# Redesigning a minibinder against a mycobacterial serine/threonine protein kinase

The surface covered by the binder was mostly a stretch of β-strands, bordered by a helix and several loops. It mixed hydrophobic patches with polar and charged side chains, and belonged to a Mycobacterium serine/threonine protein kinase, represented here by what may be a single domain. All structures and interface effects described below were predicted by computation rather than measured.

Target sequence: MLVVAASAAAAIAAPPAAGADPVVDLMGRLPPGYSESSCHSLDGPLADPGAIAMVECLANSLPGGPTGARYTLFRDTGTLENLFKAIHSHHFKAAACPGSGSTPASWTRPDGKPGGSIACGEVEGDIAAVMWTNDSGPLFALAQGGSETNNLPGPGVDGLWQWWSSSVLPV

Starting binder, 74 residues: SARKLLIALLDEGEKHPEKLSKQFRKYLAEVRKKLDENPDSVTPEERRAVIWIFTAPEVFDGGFPYSEIKRRVA

Predicted starting complex, target first:
């Protein structure tokens, strides 16, 4: 599949090395609910070691959809897991996702195989968020919702969890 | 106070452009231009996007002090 002329993030064509473009790969891994103008790749050097592409998105249109999200494709699962743990420990006020007894929790693909890790909670202490890893990619994602204390409209943690469960997990 | 927060976030991004992607710097410049020409032309969606830009980096290394900026203008 060529991505050259269509360099579009919807992203079905490439020059002779289509599969080598990590941004195109990452764009194809995004959850449903974004329009062509919702998301864009970051230019320039990526700060995280092992990060090979990063896409930032505004609002997702599906029920409970985040108002902002960042998706990062990594070279390997080890560096991704280190980042997830660091964020979980230092930048994330974590709580068990609905129906889970622990944070972070493991999640399972529809085919029954391991998917990665997930945590629910708040960034900035007050802004609703869900973050997860997908061992396929490997991919790290952090999606944010609203905050009453910051006057930010958007879903709370329960809404983001419902969005993730209904729109991210099955895909 | 929503306008004050928007101005403060734009100011912070201009002070530290090295913490922003090129695309985010361009986005903020466009919002600044709209704000300067007619503050009412900045949509709620644009305001939310600016806030998101400044909260997302704080989750990753080298982020912005969003909570401090918000507290200062509250």
């Amino acid at each position: 599949m060529l991505v050259v002329a269509a360099s579009a993030a919807a992203a079905i064509a490439a020059p002779p090395a289509a599969g080598a473009d990590p941004v195109v790969d990452l764009m194809g891994r995004l959850p449903p609910g974004y329009s062509e103008s919702s998301c864009h790749s970051l230019d320039g050097p990526l700060a995280d070691p092992g990060a090979i592409a990063m896409v930032e998105c505004l609002a997702n249109s599906l029920p409970g959809g985040p108002t902002g999200a960042r998706y990062t494709l990594f070279r390997d699962t080890g560096t991704l897991e280190n980042l997830f743990k660091a964020i979980h420990s230092h930048h994330f006020k974590a709580a068990a996702c609905p129906g889970s007894g622990s944070t972070p929790a493991s999640w399972t693909r529809p085919d029954g195989k391991p998917g990665g890790s997930i945590a629910c909670g708040e960034v900035e202490g007050d802004i609703a968020a869900v973050m997860w890893t997908n061992d396929s990619g490997p991919l790290f994602a952090l999606a944010q919702g609203g905050s009453e204390t910051n006057n930010l409209p958007g879903p709370g943690v329960d809404g983001l969890w419902q969005w993730w469960s209904s729109s991210v997990l099955p895909v | 106070s929503a306008r004050k927060l928007l101005i403060a976030l734009l100011d912070e991004g201009e002070k530290h452009p090295e913490k922003l992607s090129k695309q985010f710097r361009k986005y903020l410049a466009e919002v600044r231009k709209k704000l300067d020409e007619n503050p009412d032309s900045v949509t709620p969606e644009e305001r939310r996007a600016v806030i998101w830009i400044f909260t997302a980096p704080e989750v990753f290394d080298g982020g912005f002090p969003y909570s401090e900026i918000k507290r200062r203008v509250a």

Helix 3 of the binder made most of the starting contacts, with helices 2 and 4 touching the target on either side. Each trial mutated the best design so far, called the template, and was compared with it. Mutations always refer to the binder.

## Trial 1: Q23T/I51V/F60E

Scoring of Q23T/I51V/F60E against the target placed it below the template. In the template, Q23 in helix 2 lay against target H40 and hydrogen-bonded to the backbone of target S41. In helix 3, I51 touched target L152, while F60 sat among target R70, L83, I87 and F140. The variant could not be placed reliably. A carboxylate would plausibly suit those mostly hydrophobic surroundings poorly, although the other mutations may have contributed.

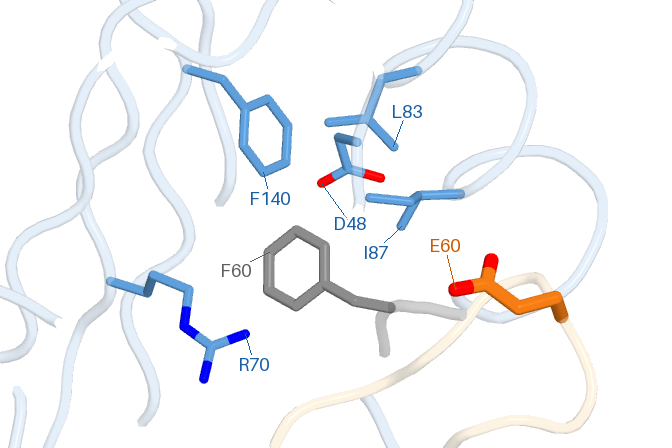
F60E laid onto the template's pose near target R70, L83, I87 and F140, with the old side chain gray, the new one orange and target residues blue. The close-ups each come from a single predicted structure, whose polar contacts are dashed; only those that persist from model to model count as bonds in the text.

## Trial 2: Q23S/F60L/Y66H

For Q23S/F60L/Y66H, the model expected binding to fall. Leucine kept position 60 hydrophobic but removed the ring, serine shortened position 23, and histidine replaced the helix 4 tyrosine that rested on target E124. Each change could have reduced the surface buried, but without a dependable pose this remained an inference.

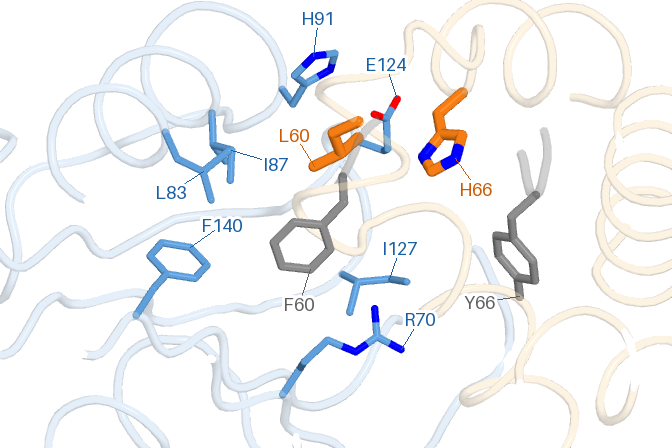
F60L and Y66H, with target R70, L83, I87, E124 and F140.

## Trial 3: V59D/F60K

The predicted result for V59D/F60K was a loss of binding relative to the template. V59, in helix 3, had contacted target I87, V123 and L142, forming a nonpolar patch with its neighbor F60. The variant's position was uncertain, but burying charges there would be expected to cost favorable interactions with water.

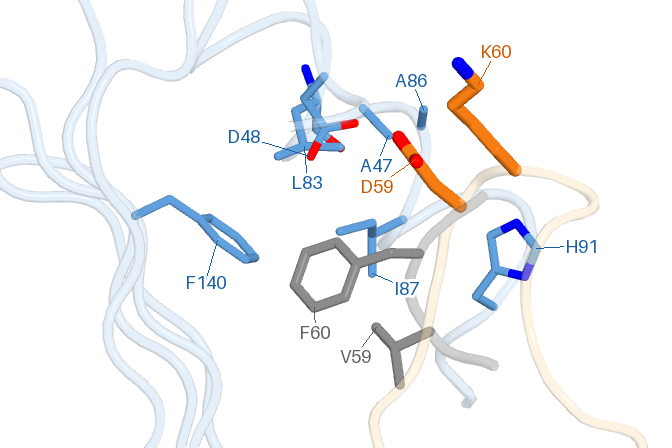
V59D and F60K laid onto the template's pose, near target L83, I87, H91 and F140.

## Trial 4: R47A/F60N

Scoring R47A/F60N suggested poorer binding, and no trustworthy pose emerged. R47, in helix 3, had only grazed target N151, so exchanging the well-packed F60 for a small polar amide seemed the likelier cause. Position 60 was never mutated alone, however.

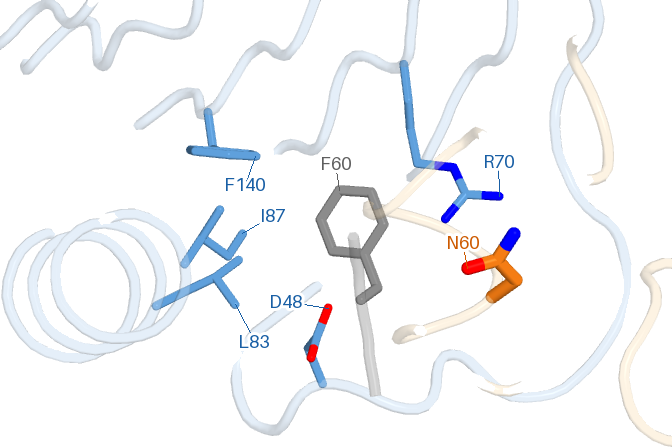
F60N laid onto the template's pose, with target R70, L83, I87 and F140.

## Trial 5: I51M

With I51M applied, predicted binding was reduced. Methionine is hydrophobic like isoleucine, but unbranched and more flexible, and it may have fitted less well against target L152. The complex was too uncertain for contacts to confirm this.

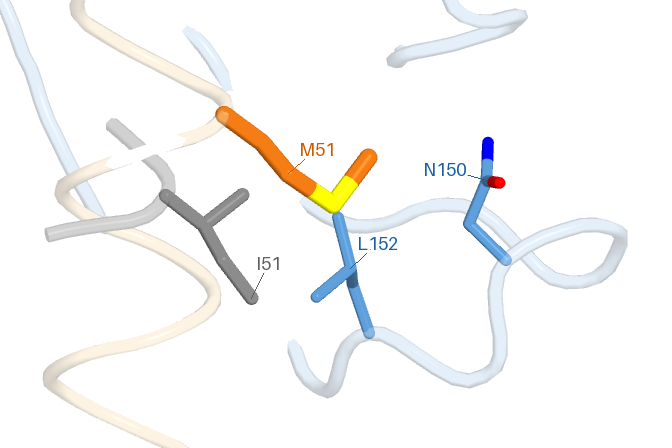
I51M beside target N150 and L152.

## Trial 6: A49N/T55D

Once the binder acquired A49N/T55D, the complex was predicted to be less stable. In helix 3, A49 had touched target L58, while T55 leaned on target I127 and hydrogen-bonded to target Q144. Threonine offers both a methyl group and a hydroxyl, which suited that mixed site. Both replacements were more polar and may have spoiled nonpolar contacts, though no reliable pose showed it.

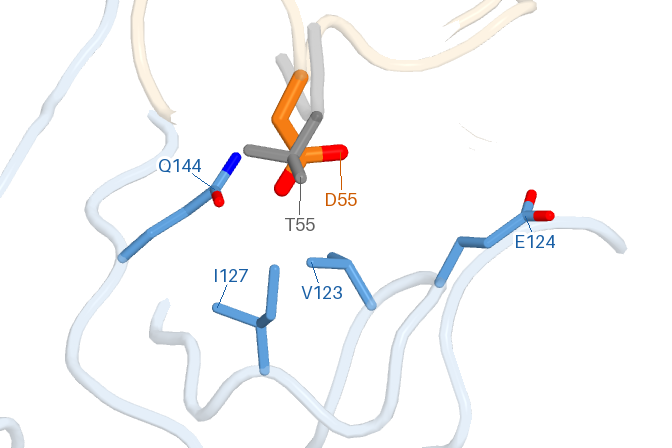
T55D among target V123, E124, I127 and Q144.

## Trial 7: Q23F/F24Q

Scoring of Q23F/F24Q placed it roughly level with the template, which was retained. The mutations swapped the ring and the amide between adjacent helix 2 positions. Both original residues had touched target H40, and F24 also reached target E56. The variant's placement was doubtful, so the tie revealed little about either position.

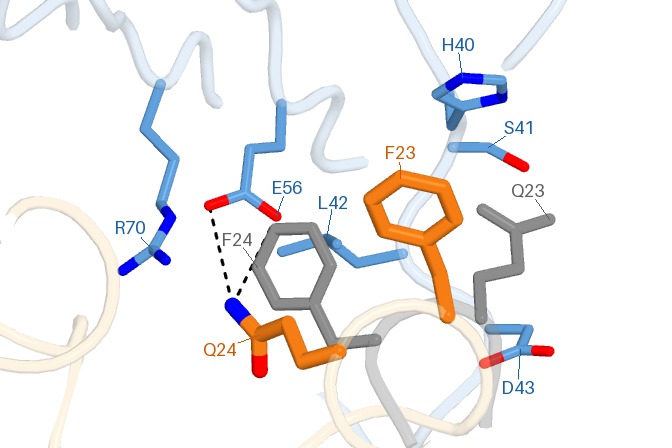
Q23F and F24Q near target H40, S41 and E56.

## Trial 8: W52K

For W52K, the model expected binding to fall. The helix 3 tryptophan had spread across target E56, G68, A69, R70 and Q144 on the strands. No convincing pose was found for the variant. Lysine may have given up that coverage while bringing a long, positive side chain near target R70.

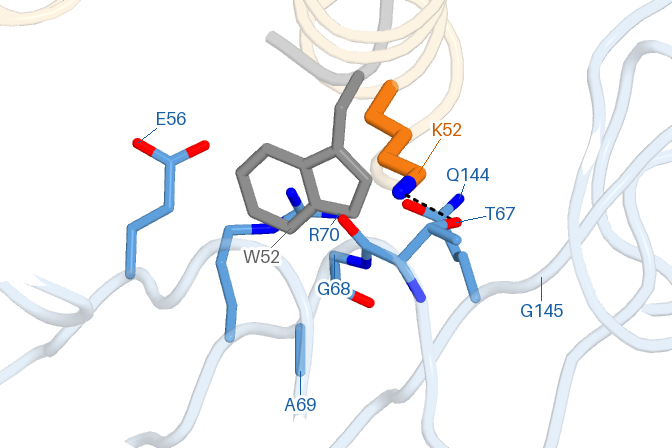
W52K over target E56, G68, A69, R70 and Q144.

## Trial 9: R48E/W52S/A56L

The predicted result for R48E/W52S/A56L was a large gain in binding, and this variant became the template. All three positions lay along one face of helix 3.

Binder R48 had simply rested on target T67. Glutamate kept that contact, reached target L152 and P153, and hydrogen-bonded to the backbone of target G146 and G154. Backbone NH groups are natural partners for a carboxylate. S52 gave up the tryptophan's broad contacts and hydrogen-bonded to target T67. Meanwhile, binder L56 settled against target A69 and Q144, whereas alanine had hardly reached the strands. In helix 2, S21 gained a hydrogen bond to target H40.

Tryptophan was therefore not essential at position 52. Leucine may have taken over part of its packing while the small serine let the helix seat more closely, but no mutation could be credited individually.

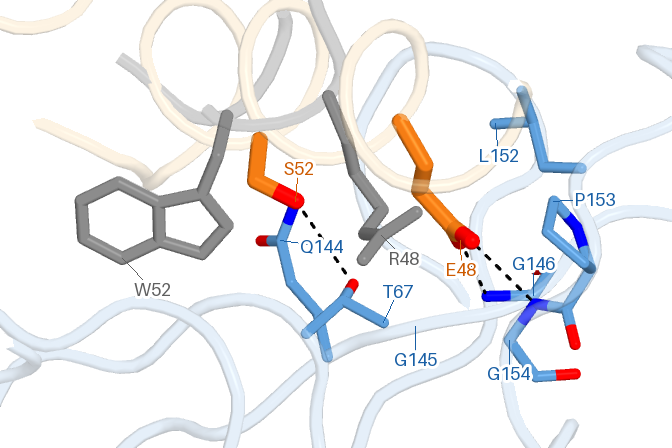
R48E and W52S, with target T67, G146, L152, P153 and G154.

## Trial 10: P57H

Scoring P57H suggested essentially unchanged binding, so proline stayed. In helix 3, P57 had contacted target V123 and L142, with a backbone hydrogen bond to target R70. Histidine instead lay against target E56 and hydrogen-bonded to it. Binder V59 gained contact with target V123 but lost target L83, and such exchanges apparently balanced out.

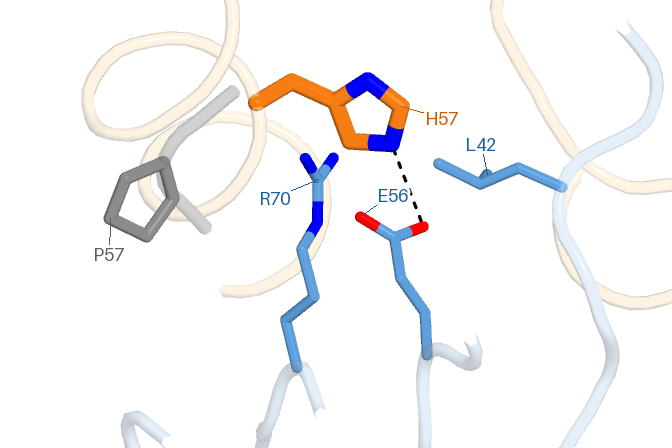
P57H near target L42, E56 and R70, with the old binder laid onto the new pose.

## Trial 11: Y27R/P57L

With Y27R/P57L applied, predicted binding was enhanced, and both mutations were carried forward. Y27, in helix 2, had packed against target L58, which arginine only brushed. L57 gave up the proline's contacts and just skimmed target R70, and binder S21 and F24 lost touch with target H40.

The gains appeared elsewhere: binder R47 hydrogen-bonded to the backbone of target N150, and S52 bonded to target Q144 through both backbone and side chain. The mutated residues' own contacts did not explain the improvement, which may have come from a shift in how the binder sat.

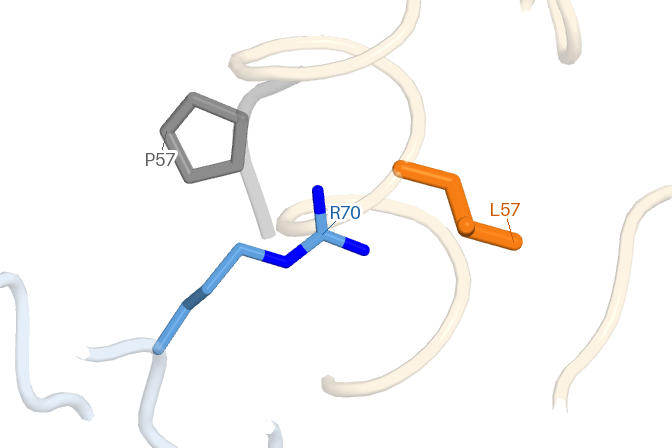
P57L beside target R70, with the old binder laid onto the new pose.

## Trial 12: F24Q

Once the binder acquired F24Q, the complex was predicted to be more stable, and this variant became the template. Phenylalanine had rested on target E56 and L58, whereas glutamine hydrogen-bonded to target E56. An amide can satisfy a carboxylate that a ring merely covers, which probably helped. Binder S21 also regained its bond to target H40, E48 reached target I127, and L56 met target E56.

The same mutation had brought no gain in trial 7, where it accompanied Q23F on a different template. Here it was isolated and could be credited.

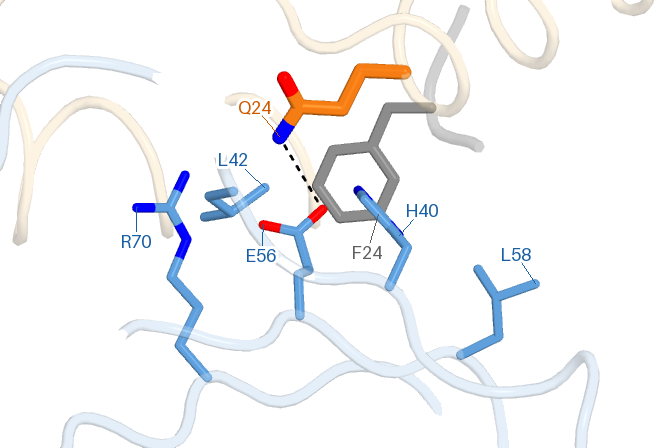
F24Q with target H40, E56, L58 and R70.

## Trial 13: V59I

Scoring of V59I placed it about level with the template, and valine was kept. Isoleucine preserved the contacts with target I87 and H91 and extended to target V123, but binder T55 lost target I127. The site seemed to tolerate an extra carbon without rewarding it.

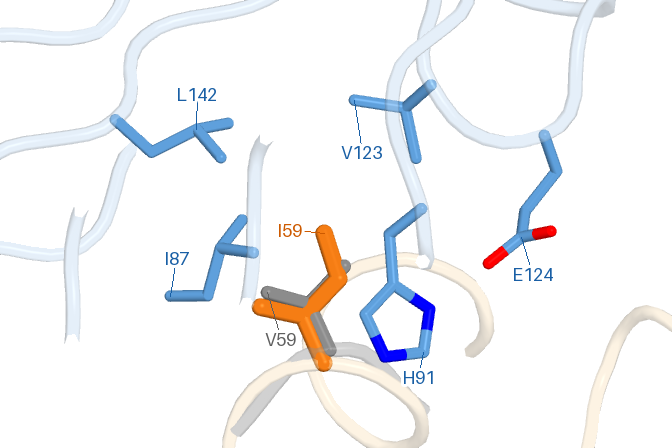
V59I among target I87, H91, V123 and L142.

## Trial 14: L56F/Y66Q

For L56F/Y66Q, the model expected binding to fall sharply. Phenylalanine kept the leucine's contacts with target E56, A69, R70 and Q144, adding target G68 and L142. Binder Y66 had lain against target E124 and D126 and hydrogen-bonded to the latter, but glutamine scarcely reached E124. The bonds from binder S21 to target H40 and from binder R47 to target N150 also disappeared.

Losing the tyrosine may have weakened the helix 4 contact, or the larger ring may have displaced helix 3. Either way, more contacts at one position did not make a better predicted interface.

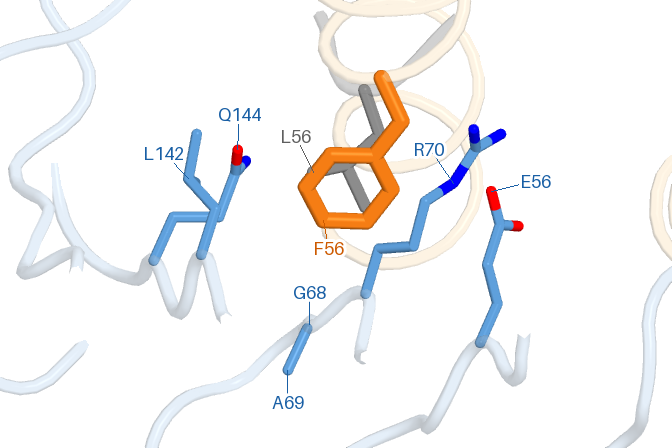
L56F against target E56, G68, A69, R70, L142 and Q144.

## Trial 15: L35F/V59I/D61F

The predicted result for L35F/V59I/D61F was a large loss of binding. Position 35, in helix 2, made no consistent target contact with either side chain, and I59 behaved as in trial 13. D61, in helix 3, had formed a salt bridge with target R70, while phenylalanine only grazed target P45 and R70. The missing salt bridge was the likeliest cause, though L35F could have disturbed the binder's own fold.

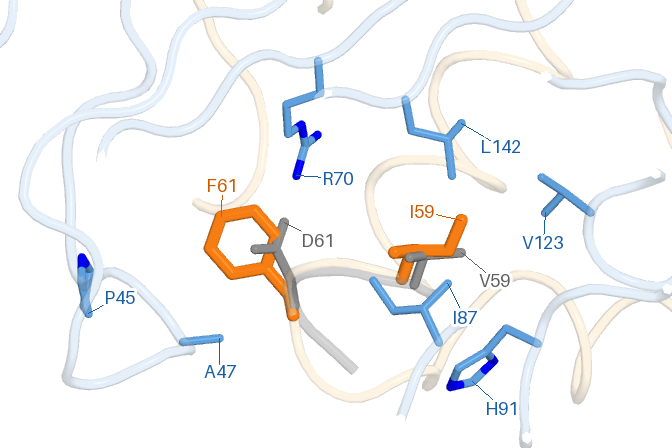
V59I and D61F, with target P45, R70, I87, H91 and V123.

## Trial 16: E58S/D61F

Scoring E58S/D61F suggested much poorer binding. Binder E58, in helix 3, had sat close to the like-charged target E124, and serine replaced that apparent repulsion with a hydrogen bond. F61 found contacts with target A47 and D48, but the salt bridge to target R70 was gone, as was the backbone bond from binder S52 to target Q144.

Both variants containing D61F thus fared far worse, which implicated the aspartate without isolating it. Any benefit from E58S could have been masked.

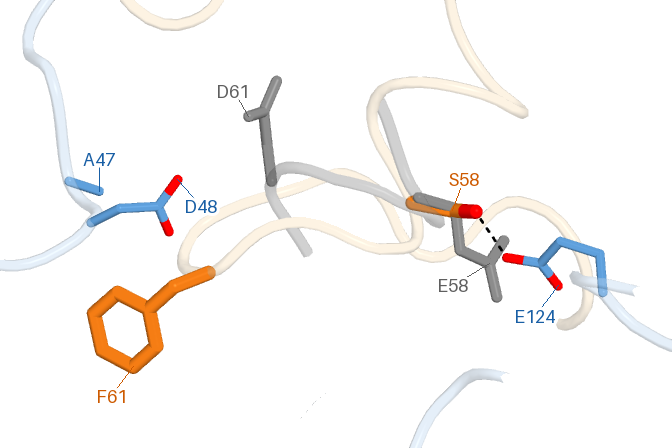
E58S and D61F near target A47, D48 and E124, with the old binder laid onto the new pose.

## Trial 17: K70N

With K70N applied, predicted binding was roughly maintained, and the template stood. Binder K70, in helix 4, had packed against target D126 and formed a salt bridge with it. Asparagine hydrogen-bonded to the same residue, so a neutral donor appeared sufficient there.

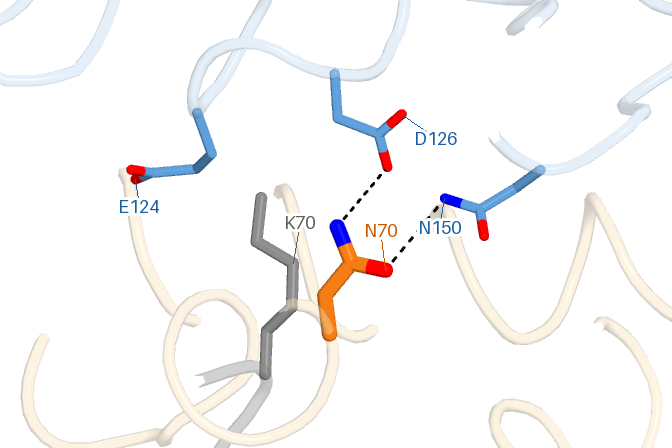
K70N near target E124, D126 and N150.

## The resulting design

The best design came from trial 12 and carried F24Q/Y27R/R48E/W52S/A56L/P57L. Its interface was modelled with confidence, and its predicted binding was far better than that of the starting binder.

Final sequence: SARKLLIALLDEGEKHPEKLSKQQRKRLAEVRKKLDENPDSVTPEEREAVISIFTLLEVFDGGFPYSEIKRRVA

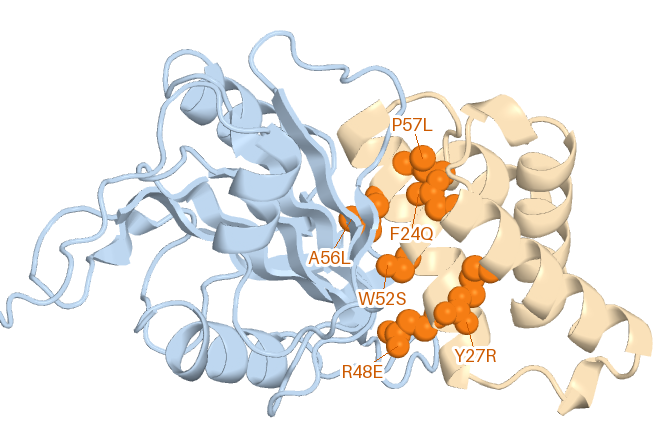
The whole final complex, with the target pale blue, the binder pale orange and the side chains that differ from the start as orange spheres.

## What the predictions favored for this target

Helix 3 carried the interface. The predictions favored, as a set, glutamate at binder position 48 for the backbone of target G146 and G154, a small hydroxyl at 52 for target Q144, and leucine at 56 over the strands. They also favored keeping I51 against target L152, and T55 between target I127 and Q144.

Further along, the favored pattern was valine or isoleucine at 59 and phenylalanine at 60, facing the hydrophobic patch around target I87, followed by aspartate at 61 for target R70. On the flanks, it was glutamine at 24 for target E56, with tyrosine at 66 and a hydrogen-bond donor at 70 for target D126.

The clearest changes to avoid were methionine at 51 and lysine at 52, each unfavorable alone. Evidence from combined mutations also argued against charged or polar residues at 59 and 60, aspartate at 55, phenylalanine at 56 or 61, and losing the tyrosine at 66.